The target is acylphosphatase from Lipomycetaceae.

Target sequence: MDSTLRRVAFEVHGRVQGVGFRKFAEALRTGVTGWVLNTRHGTVKGEAQGAANTIERLVEALKAGPMLSRVDKIDYKYIDVLSSENGFVVRPGRW

Starting nanobody binder, numbered sequentially along the chain: EVQLVESGGGLVQAGGSLRLFCAASGFTVSTAFMAWLRQAPGKRREWVALILPSGGLIYADSVKDRFTISRDNAKNTVSLQMNSLKPEDTAIYFCARKRIGEGALWGQGTQVTVSS

The predicted pose of the binder on its target:
Amino acid sequence: MDSTLRRVAFEVHGRVQGVGFRKFAEALRTGVTGWVLNTRHGTVKGEAQGAANTIERLVEALKAGPMLSRVDKIDYKYIDVLSSENGFVVRPGRW
Amino acid sequence: EVQLVESGGGLVQAGGSLRLFCAASGFTVSTAFMAWLRQAPGKRREWVALILPSGGLIYADSVKDRFTISRDNAKNTVSLQMNSLKPEDTAIYFCARKRIGEGALWGQGTQVTVSS
């Protein structure tokens, strides 16, 4: 297992749905596997895995969010890496 | 008072280059998320490039390898170097600032027109 891999679980709060967050997340996906979705509670939730520096940059970028958003906070934690994950997927939201 | 003023737009032939500037006042550009966005006629404003407080750079796929965002802390400016320009790059280009808990602050934009 490459010790430089890191996986983050995150939830972004604020005015963050319907503002292009999924397209913004796709721009961050180089070198990243994982998923993102809109929750029933108005947040954007996901998991992302990649090199530690890439994941740190992704978390920092999520604090900005897309142009029309207002990001009030991001909750995140580092979790165990997965050994066989492909691509970065926008999932259907849980409504 | 906090302001962003874009400049450097103009008419350029396809394949050419142009450098845009964003002058900030009322805050230090290195403390904020700074971005370039653009709006083509009849389209929604789309994200182009982002520079993070850490210095990290992120680009939209459509401009990756052709555009470079940079920050000059001494002049308190953000720039967008645009190379290999295409007619599809024609748009009003906006500089923006974002901070956590806030909506975006915008400049008034600068027109870039790329002719065939």
């Amino acid at each position: 297992m490459d010790s430089t891999l890191r996986r983050v679980a995150f939830e972004v709060h604020g005015r963050v749905q319907g503002v292009g967050f999924r397209k913004f997340a796709e721009a961050l996906r180089t070198g990243v596997t994982g998923w993102v979705l809109n929750t029933r509670h108005g947040t954007v939730k996901g998991e992302a895995q990649g090199a530690a520096n890439t994941i740190e940059r992704l978390v920092e970028a999520l604090k900005a969010g897309p142009m029309l958003s207002r990001v009030d906070k991001i909750d995140y934690k580092y979790i165990d890496v997965l050994s066989s994950e492909n691509g970065f997927v926008v999932r259907p939201g849980r409504w | 008072e906090v302001q962003l003023v874009e400049s450097g737009g103009g008419l350029v032939q396809a394949g050419g280059s142009l450098r845009l500037f964003c002058a900030a006042s009322g805050f230090t550009v290195s403390t904020a998320f700074m971005a370039w966005l653009r709006q083509a006629p009849g389209k929604r404003r789309e994200w182009v490039a982002l520079i993070l407080p850490s210095g990290g750079l992120i680009y939209a796929d459509s401009v990756k390898d052709r555009f470079t965002i940079s920050r000059d802390n001494a002049k308190n400016t953000v720039s967008l170097q645009m190379n290999s320009l295409k007619p599809e790059d024609t748009a009003i280009y906006f500089c923006a600032r974002k901070r956590i808990g806030e909506g975006a602050l915008w400049g008034q934009g600068t027109q870039v027109t790329v002719s065939s």

Every structure and binding outcome described here is a computational prediction, not a measurement.

## Variant 1

Binder F33 in CDR1 rests against target E60, K63 and A64, while G101 in CDR3 forms a backbone hydrogen bond with target V71. F to W at position 33 and G to V at position 101: keep or toss?

Prediction: Toss; binding worsens sharply. No reliable complex emerges. Both mutations add bulk, so crowding is plausible at either site.

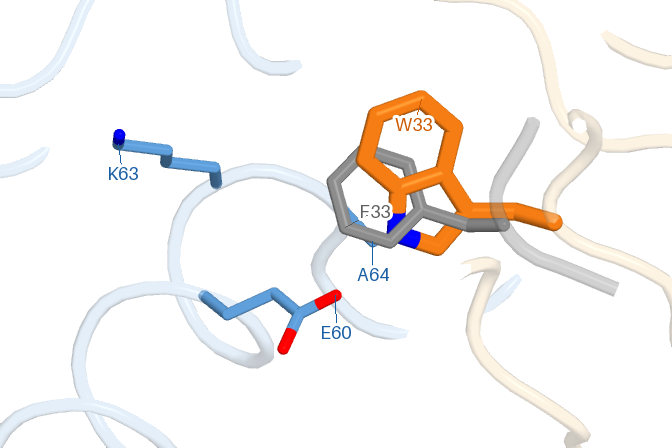
F to W at position 33 near target E60, K63 and A64, with the old side chain gray, the new one orange and target residues blue. The close-ups each come from a single predicted structure, whose polar contacts are dashed; the text counts only contacts that most of the models share.

## Variant 2

Binder L52 in CDR2 lies against target helix residues E60 and A61, and G103 in CDR3 grazes target S69 and R70. What do L to H at position 52 and G to W at position 103 do to binding?

Prediction: They impair it greatly, leaving the binder's placement uncertain. A polar ring may replace leucine poorly, or tryptophan may not fit.

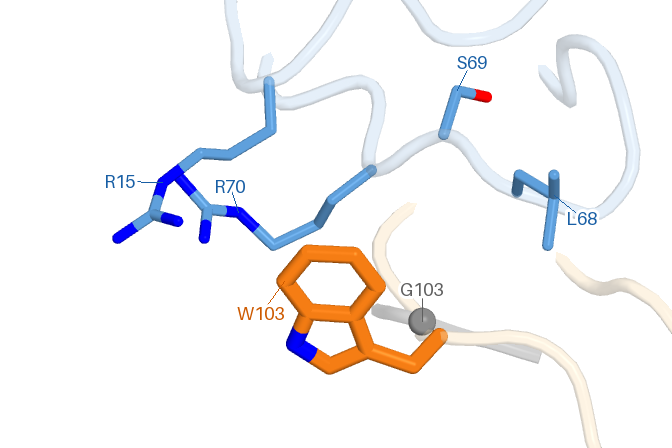
G to W at position 103, with target R15, L68, S69 and R70.

## Variant 3

Binder P53 in CDR2 only brushes target E60, and G101 bonds to target V71. Are P to G at position 53 and G to S at position 101 likely to strengthen binding?

Prediction: No, they probably weaken it severely. Again no dependable complex forms. Proline restricts a backbone and glycine frees it, so either mutation could reshape its loop.

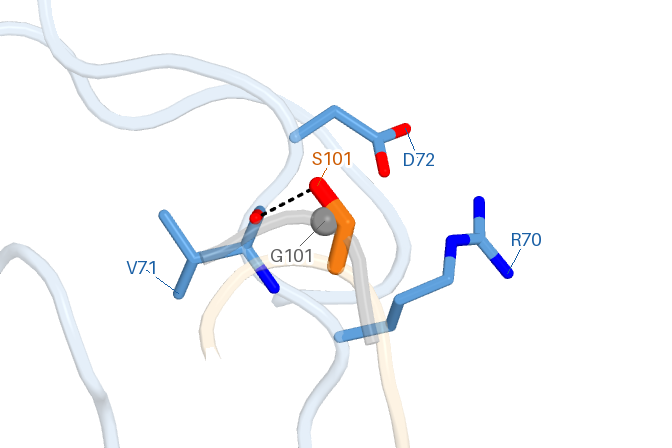
G to S at position 101, with target R70, V71 and D72.

## Variant 4

Binder I100 in CDR3 touches target K63 and D72, next to G101's bond with target V71. Would I to W at position 100 and G to N at position 101 strengthen the grip?

Prediction: No, they weaken it. W100 contacts target K63, K73 and I74 but leaves D72, and binder F33 loses target K63. N101 retains the backbone bond, so that bond alone does not seem enough. The large ring may shift the fit.

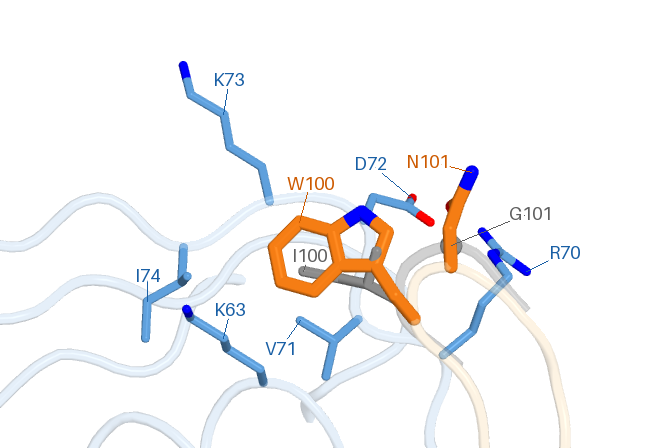
I to W at position 100 and G to N at position 101, with target K63 and R70 through I74.

## Variant 5

Binder P53 has only a faint contact with target E60, as G103 does with target S69 and R70. Would P to I at position 53 and G to N at position 103 be preferred over the running best?

Prediction: Yes, this variant binds better and becomes the running best. I53 forms a backbone hydrogen bond to target E60, plausibly using the amide hydrogen that proline lacks. N103 hydrogen-bonds to target R15, a natural partner for its side-chain oxygen. Either new bond could account for the gain.

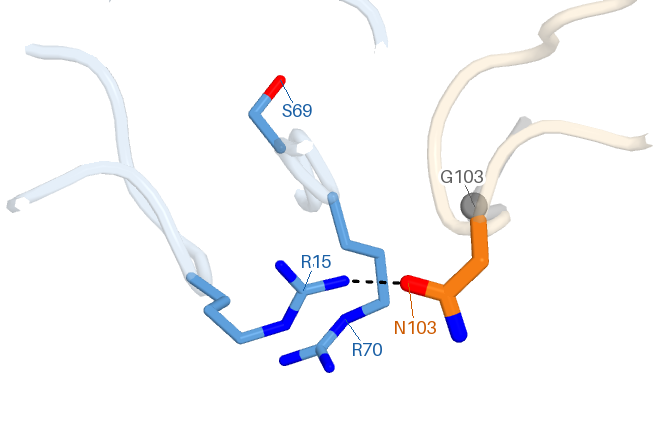
G to N at position 103, with target R15, S69 and R70.

## Variant 6

Binder I53 now bonds to target E60, and N103 to target R15. How does a variant with I to P at position 53 and N to P at position 103 compare with the running best in affinity?

Prediction: It falls far short. Both hydrogen bonds vanish, leaving the prolines merely skimming target E60 and R70. Binder K98 gains contact with target A64, but this seems poor compensation.

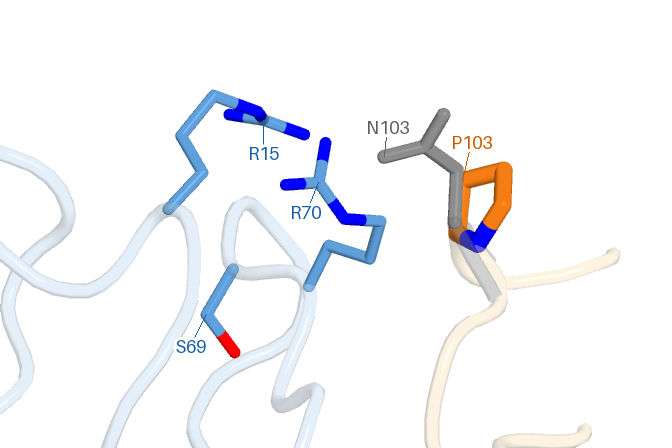
N to P at position 103, with target R15, S69 and R70.

## Variant 7

Binder L57 in CDR2 lightly touches target R57, and G101 bonds to target V71. L to F at position 57 and G to P at position 101: keep or toss?

Prediction: Toss; binding is much worse. F57 gains a backbone hydrogen bond to target R57, but P101 loses the V71 bond and only grazes target R70 through D72. Binder F33 also loses target K63. Proline's rigid ring probably suits this backbone pairing badly.

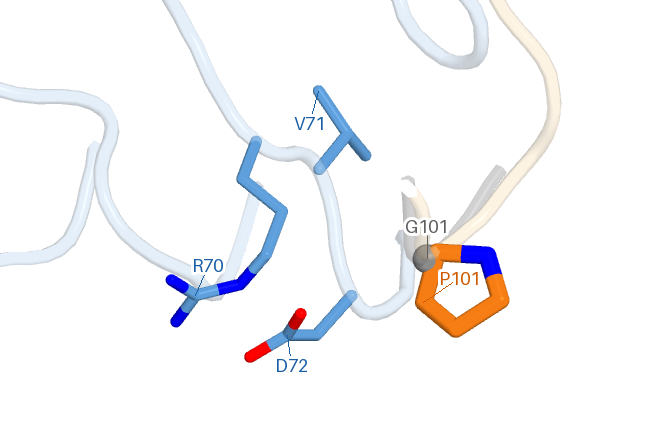
G to P at position 101, with target R70, V71 and D72.

## Variant 8

Binder S54 in CDR2 hydrogen-bonds to target E60 through both backbone and side chain, while L57 brushes target R57. What do S to G at position 54 and L to F at position 57 do to binding?

Prediction: They impair it. G54 keeps only the backbone bond, and F57 again bonds to target R57. Serine's hydroxyl suits a carboxylate, so its loss is a likely cost, though F57 may also contribute.

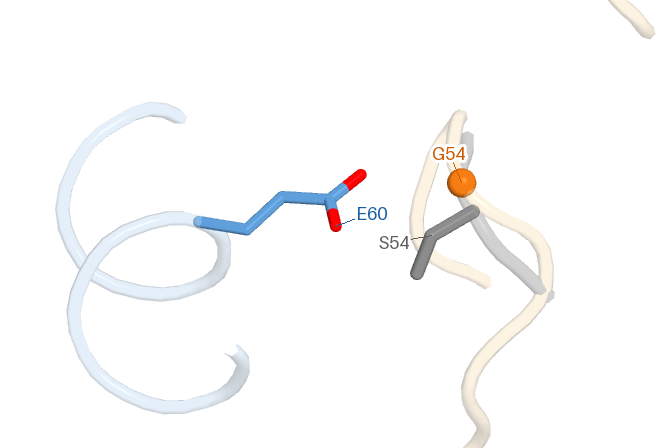
S to G at position 54, with target E60.

## Variant 9

Binder F33 covers target E60, K63 and A64, and L52 meets target E60 and A61. Are F to R at position 33 and L to Y at position 52 likely to strengthen binding?

Prediction: No, they probably weaken it drastically. The binder finds no convincing placement. Although arginine could in principle pair with target E60, this stretch of helix may need close, nonpolar cover that charged or larger residues disturb.

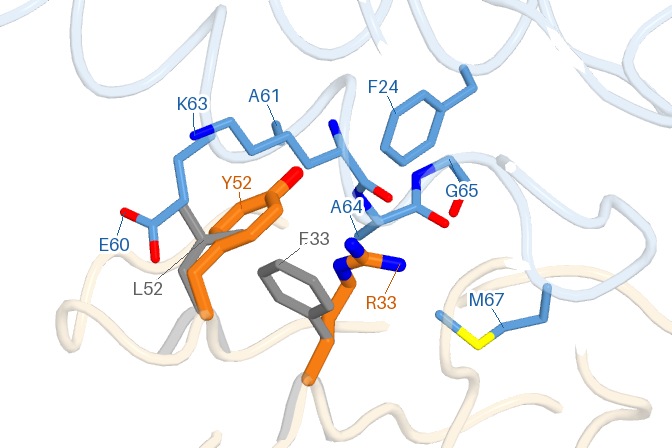
F to R at position 33 and L to Y at position 52, laid onto the earlier design's pose, with target residues including E60, A61, K63 and A64.

## Variant 10

The backbone of binder I53 bonds to target E60, and that of G101 to target V71. Would I to T at position 53 and G to Y at position 101 tighten the binder's hold?

Prediction: No, they loosen it greatly. Both bonds disappear. Y101 lies against target V71, D72 and K73, and binder K98 and N103 gain contacts, but binder L52 leaves target E60 and A61, and F33 leaves target K63. The binder appears to trade its hold on the helix for less useful contacts.

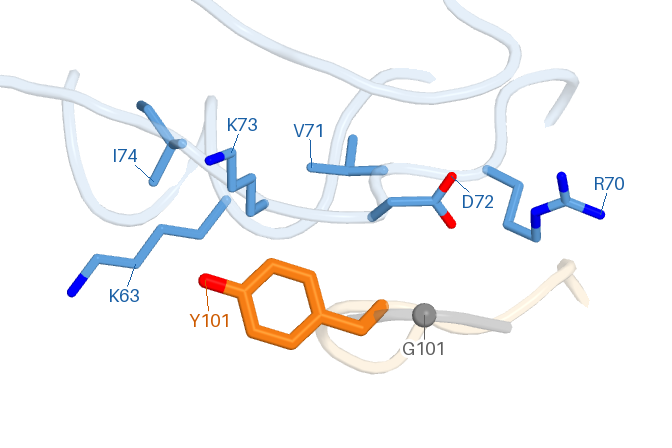
G to Y at position 101, with target K63 and R70 through I74.

## Variant 11

Binder L52 sits against target E60 and A61, and I100 now touches target V71 and D72. Would L to F at position 52 and I to V at position 100 be preferred over the running best?

Prediction: No, the running best binds far better. The variant yields no trustworthy complex. Phenylalanine is nonpolar like leucine, so if position 52 is responsible, shape probably matters as well as polarity.

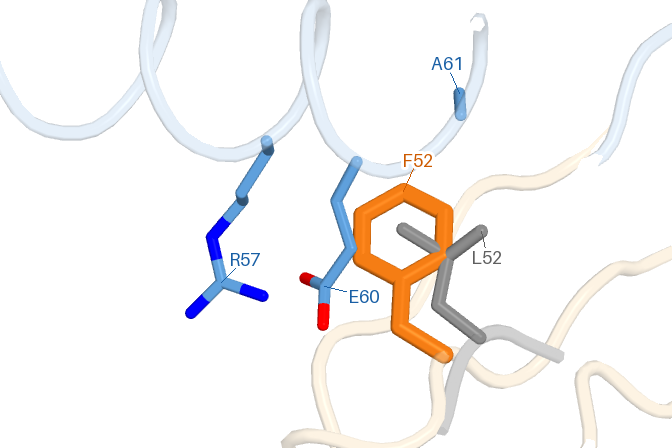
L to F at position 52, with target R57, E60 and A61.

## Variant 12

Binder F33 contacts target E60, K63 and A64, and I100 contacts target V71 and D72. With F to Y at position 33 and I to V at position 100, how does affinity compare with the running best?

Prediction: It falls short. Y33 retains only target A64, while the shorter V100 touches target K63 instead of the strand. Both changes may thin the packing. Since V100 still permits a complex here, F52 looks the likelier cause of the previous variant's collapse.

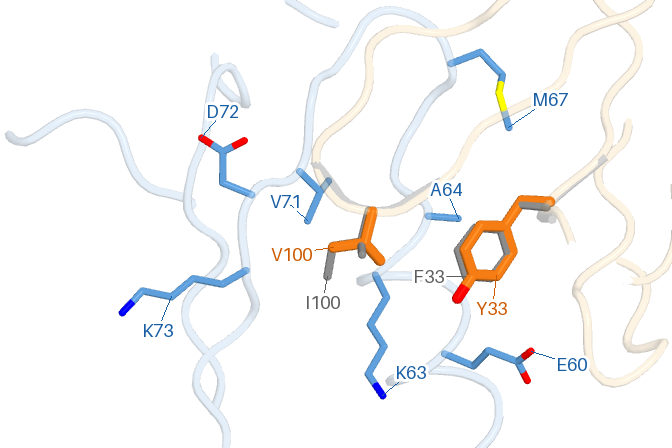
F to Y at position 33 and I to V at position 100, with target residues including E60, K63, A64, V71 and D72.

## Variant 13

Binder A32 in CDR1 has no consistent target contact, and I100 touches target V71 and D72. A to Y at position 32 and I to L at position 100: keep or toss?

Prediction: Keep; binding improves, making this the running best. L100 reaches target K63 as well as V71 and D72, so leucine's branching may better span helix and strand. Binder I58 gains target A27 and K98 gains target A64, although binder D61 nears the like-charged target E26. Y32 makes no steady contact, but an indirect contribution remains possible.

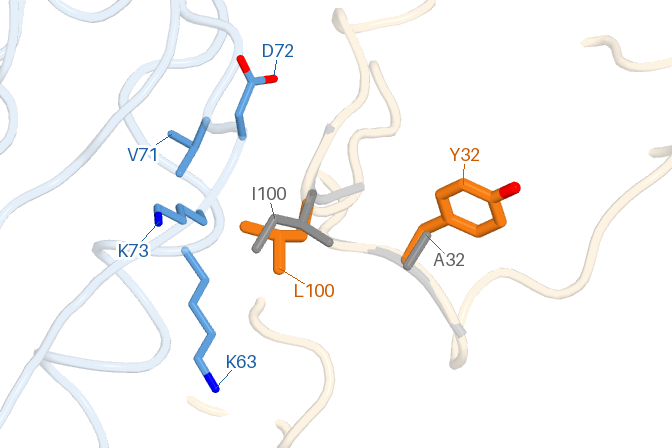
I to L at position 100 and A to Y at position 32, with target K63, V71, D72 and K73.

## Variant 14

Binder F33 lies on target E60, K63 and A64, while N103 bonds to target R15 and now leans on target R70. What do F to N at position 33 and N to Y at position 103 do to binding?

Prediction: They impair it badly. N33 keeps only target A64. Y103 spreads over target L68, S69 and R70 but loses the R15 bond. Despite new framework contacts with target L28 and T30, binder A35, L50 and I58 lose target M67, F24 and A27, respectively. Less nonpolar packing probably contributes.

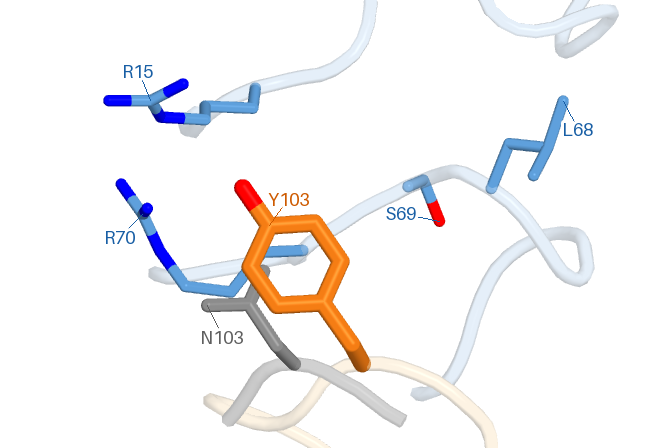
N to Y at position 103, with target R15, L68, S69 and R70.

## Variant 15

Binder I53 bonds to target E60 through its backbone, and N103 engages target R15 and R70. Are I to K at position 53 and N to T at position 103 likely to strengthen binding?

Prediction: No, they are probably neutral, and the running best stays. K53 preserves the backbone bond. T103 keeps target R70 but not R15, and binder I58 and K98 lose target A27 and A64. The R15 bond may be dispensable, unless lysine's charge near target E60 offsets the losses.

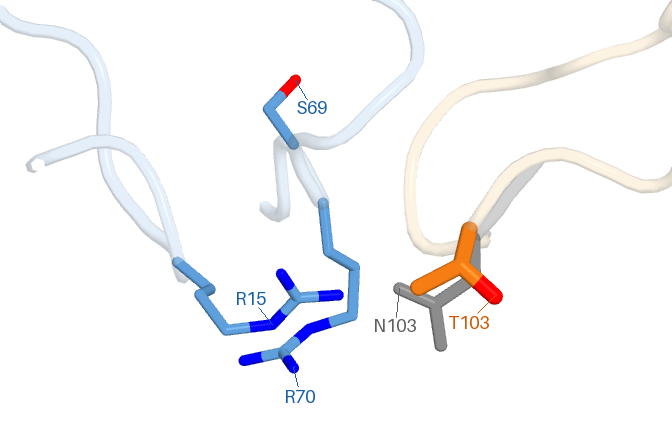
N to T at position 103, with target R15, S69 and R70.

## Variant 16

Binder L50 in CDR2 rests on target F24, and R97 in CDR3 grazes target M67. Would L to Y at position 50 and R to H at position 97 strengthen the grip?

Prediction: No, they weaken it greatly. Y50 touches target F24, A64 and M67 and hydrogen-bonds to the backbone of target G65 and M67. H97 has no lasting contact, though binder A96 gains target M67. Binder I58 loses target A27, and binder K64 loses its bond to target T30. These contacts do not readily explain so large a drop.

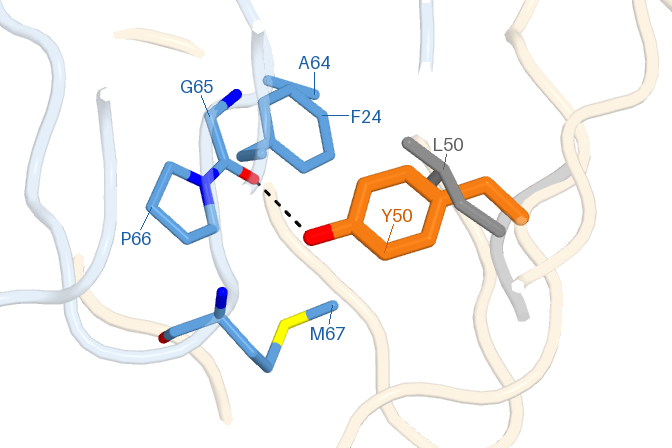
L to Y at position 50, with target F24 and A64 through M67.

## Variant 17

Binder L52 meets target E60 and A61, and L100 spans target K63, V71 and D72. Would L to P at position 52 and L to Y at position 100 be preferred over the running best?

Prediction: No, the running best binds much better. No credible complex remains, as with every variant replacing L52. Proline may distort CDR2, and tyrosine may be too large for position 100.

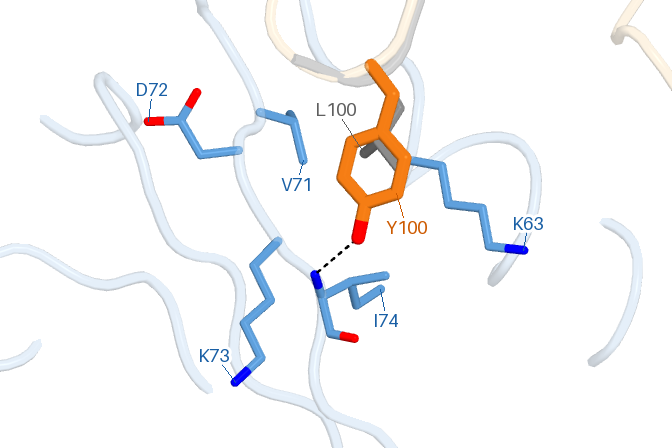
L to Y at position 100, with target K63 and V71 through I74.

## What this target wants

Variant 13 is the best design overall, carrying Y32, I53, L100 and N103. It is predicted to bind far better than the starting nanobody, with moderate confidence in its interface.

Final sequence: EVQLVESGGGLVQAGGSLRLFCAASGFTVSTYFMAWLRQAPGKRREWVALILISGGLIYADSVKDRFTISRDNAKNTVSLQMNSLKPEDTAIYFCARKRLGENALWGQGTQVTVSS

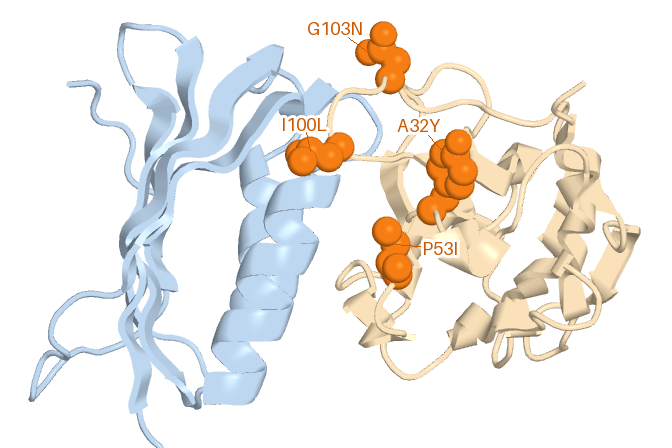
The final complex, with the target pale blue, the binder pale orange and side chains that differ from the start as orange spheres.

Every variant changes two positions, so single-residue preferences are inferences. Against the target helix from E60 to A64, the predictions favor binder F33 and L52 for nonpolar cover, with hydrogen bonds to target E60 from binder S54 and the backbone at position 53, where isoleucine or lysine serves.

Along target V71 and D72, they favor leucine at binder position 100 and glycine at 101, its backbone paired with target V71. A small polar residue suits binder position 103, near target R15 and R70.

The modelled interface also rests on untested positions. Binder K98 hydrogen-bonds to target A64, P66 and S69, binder A35, L37 and A104 surround target M67, and binder D61 forms a salt bridge with target R29. Binder W47 and I58 add nonpolar cover on target A27, beside L50 on target F24.

The predictions argue against replacing binder F33, L52 or G101, against proline at 53, and against aromatic rings at 50, 100 or 103. Extra contacts from a larger side chain repeatedly come with weaker predicted binding when existing ones are lost.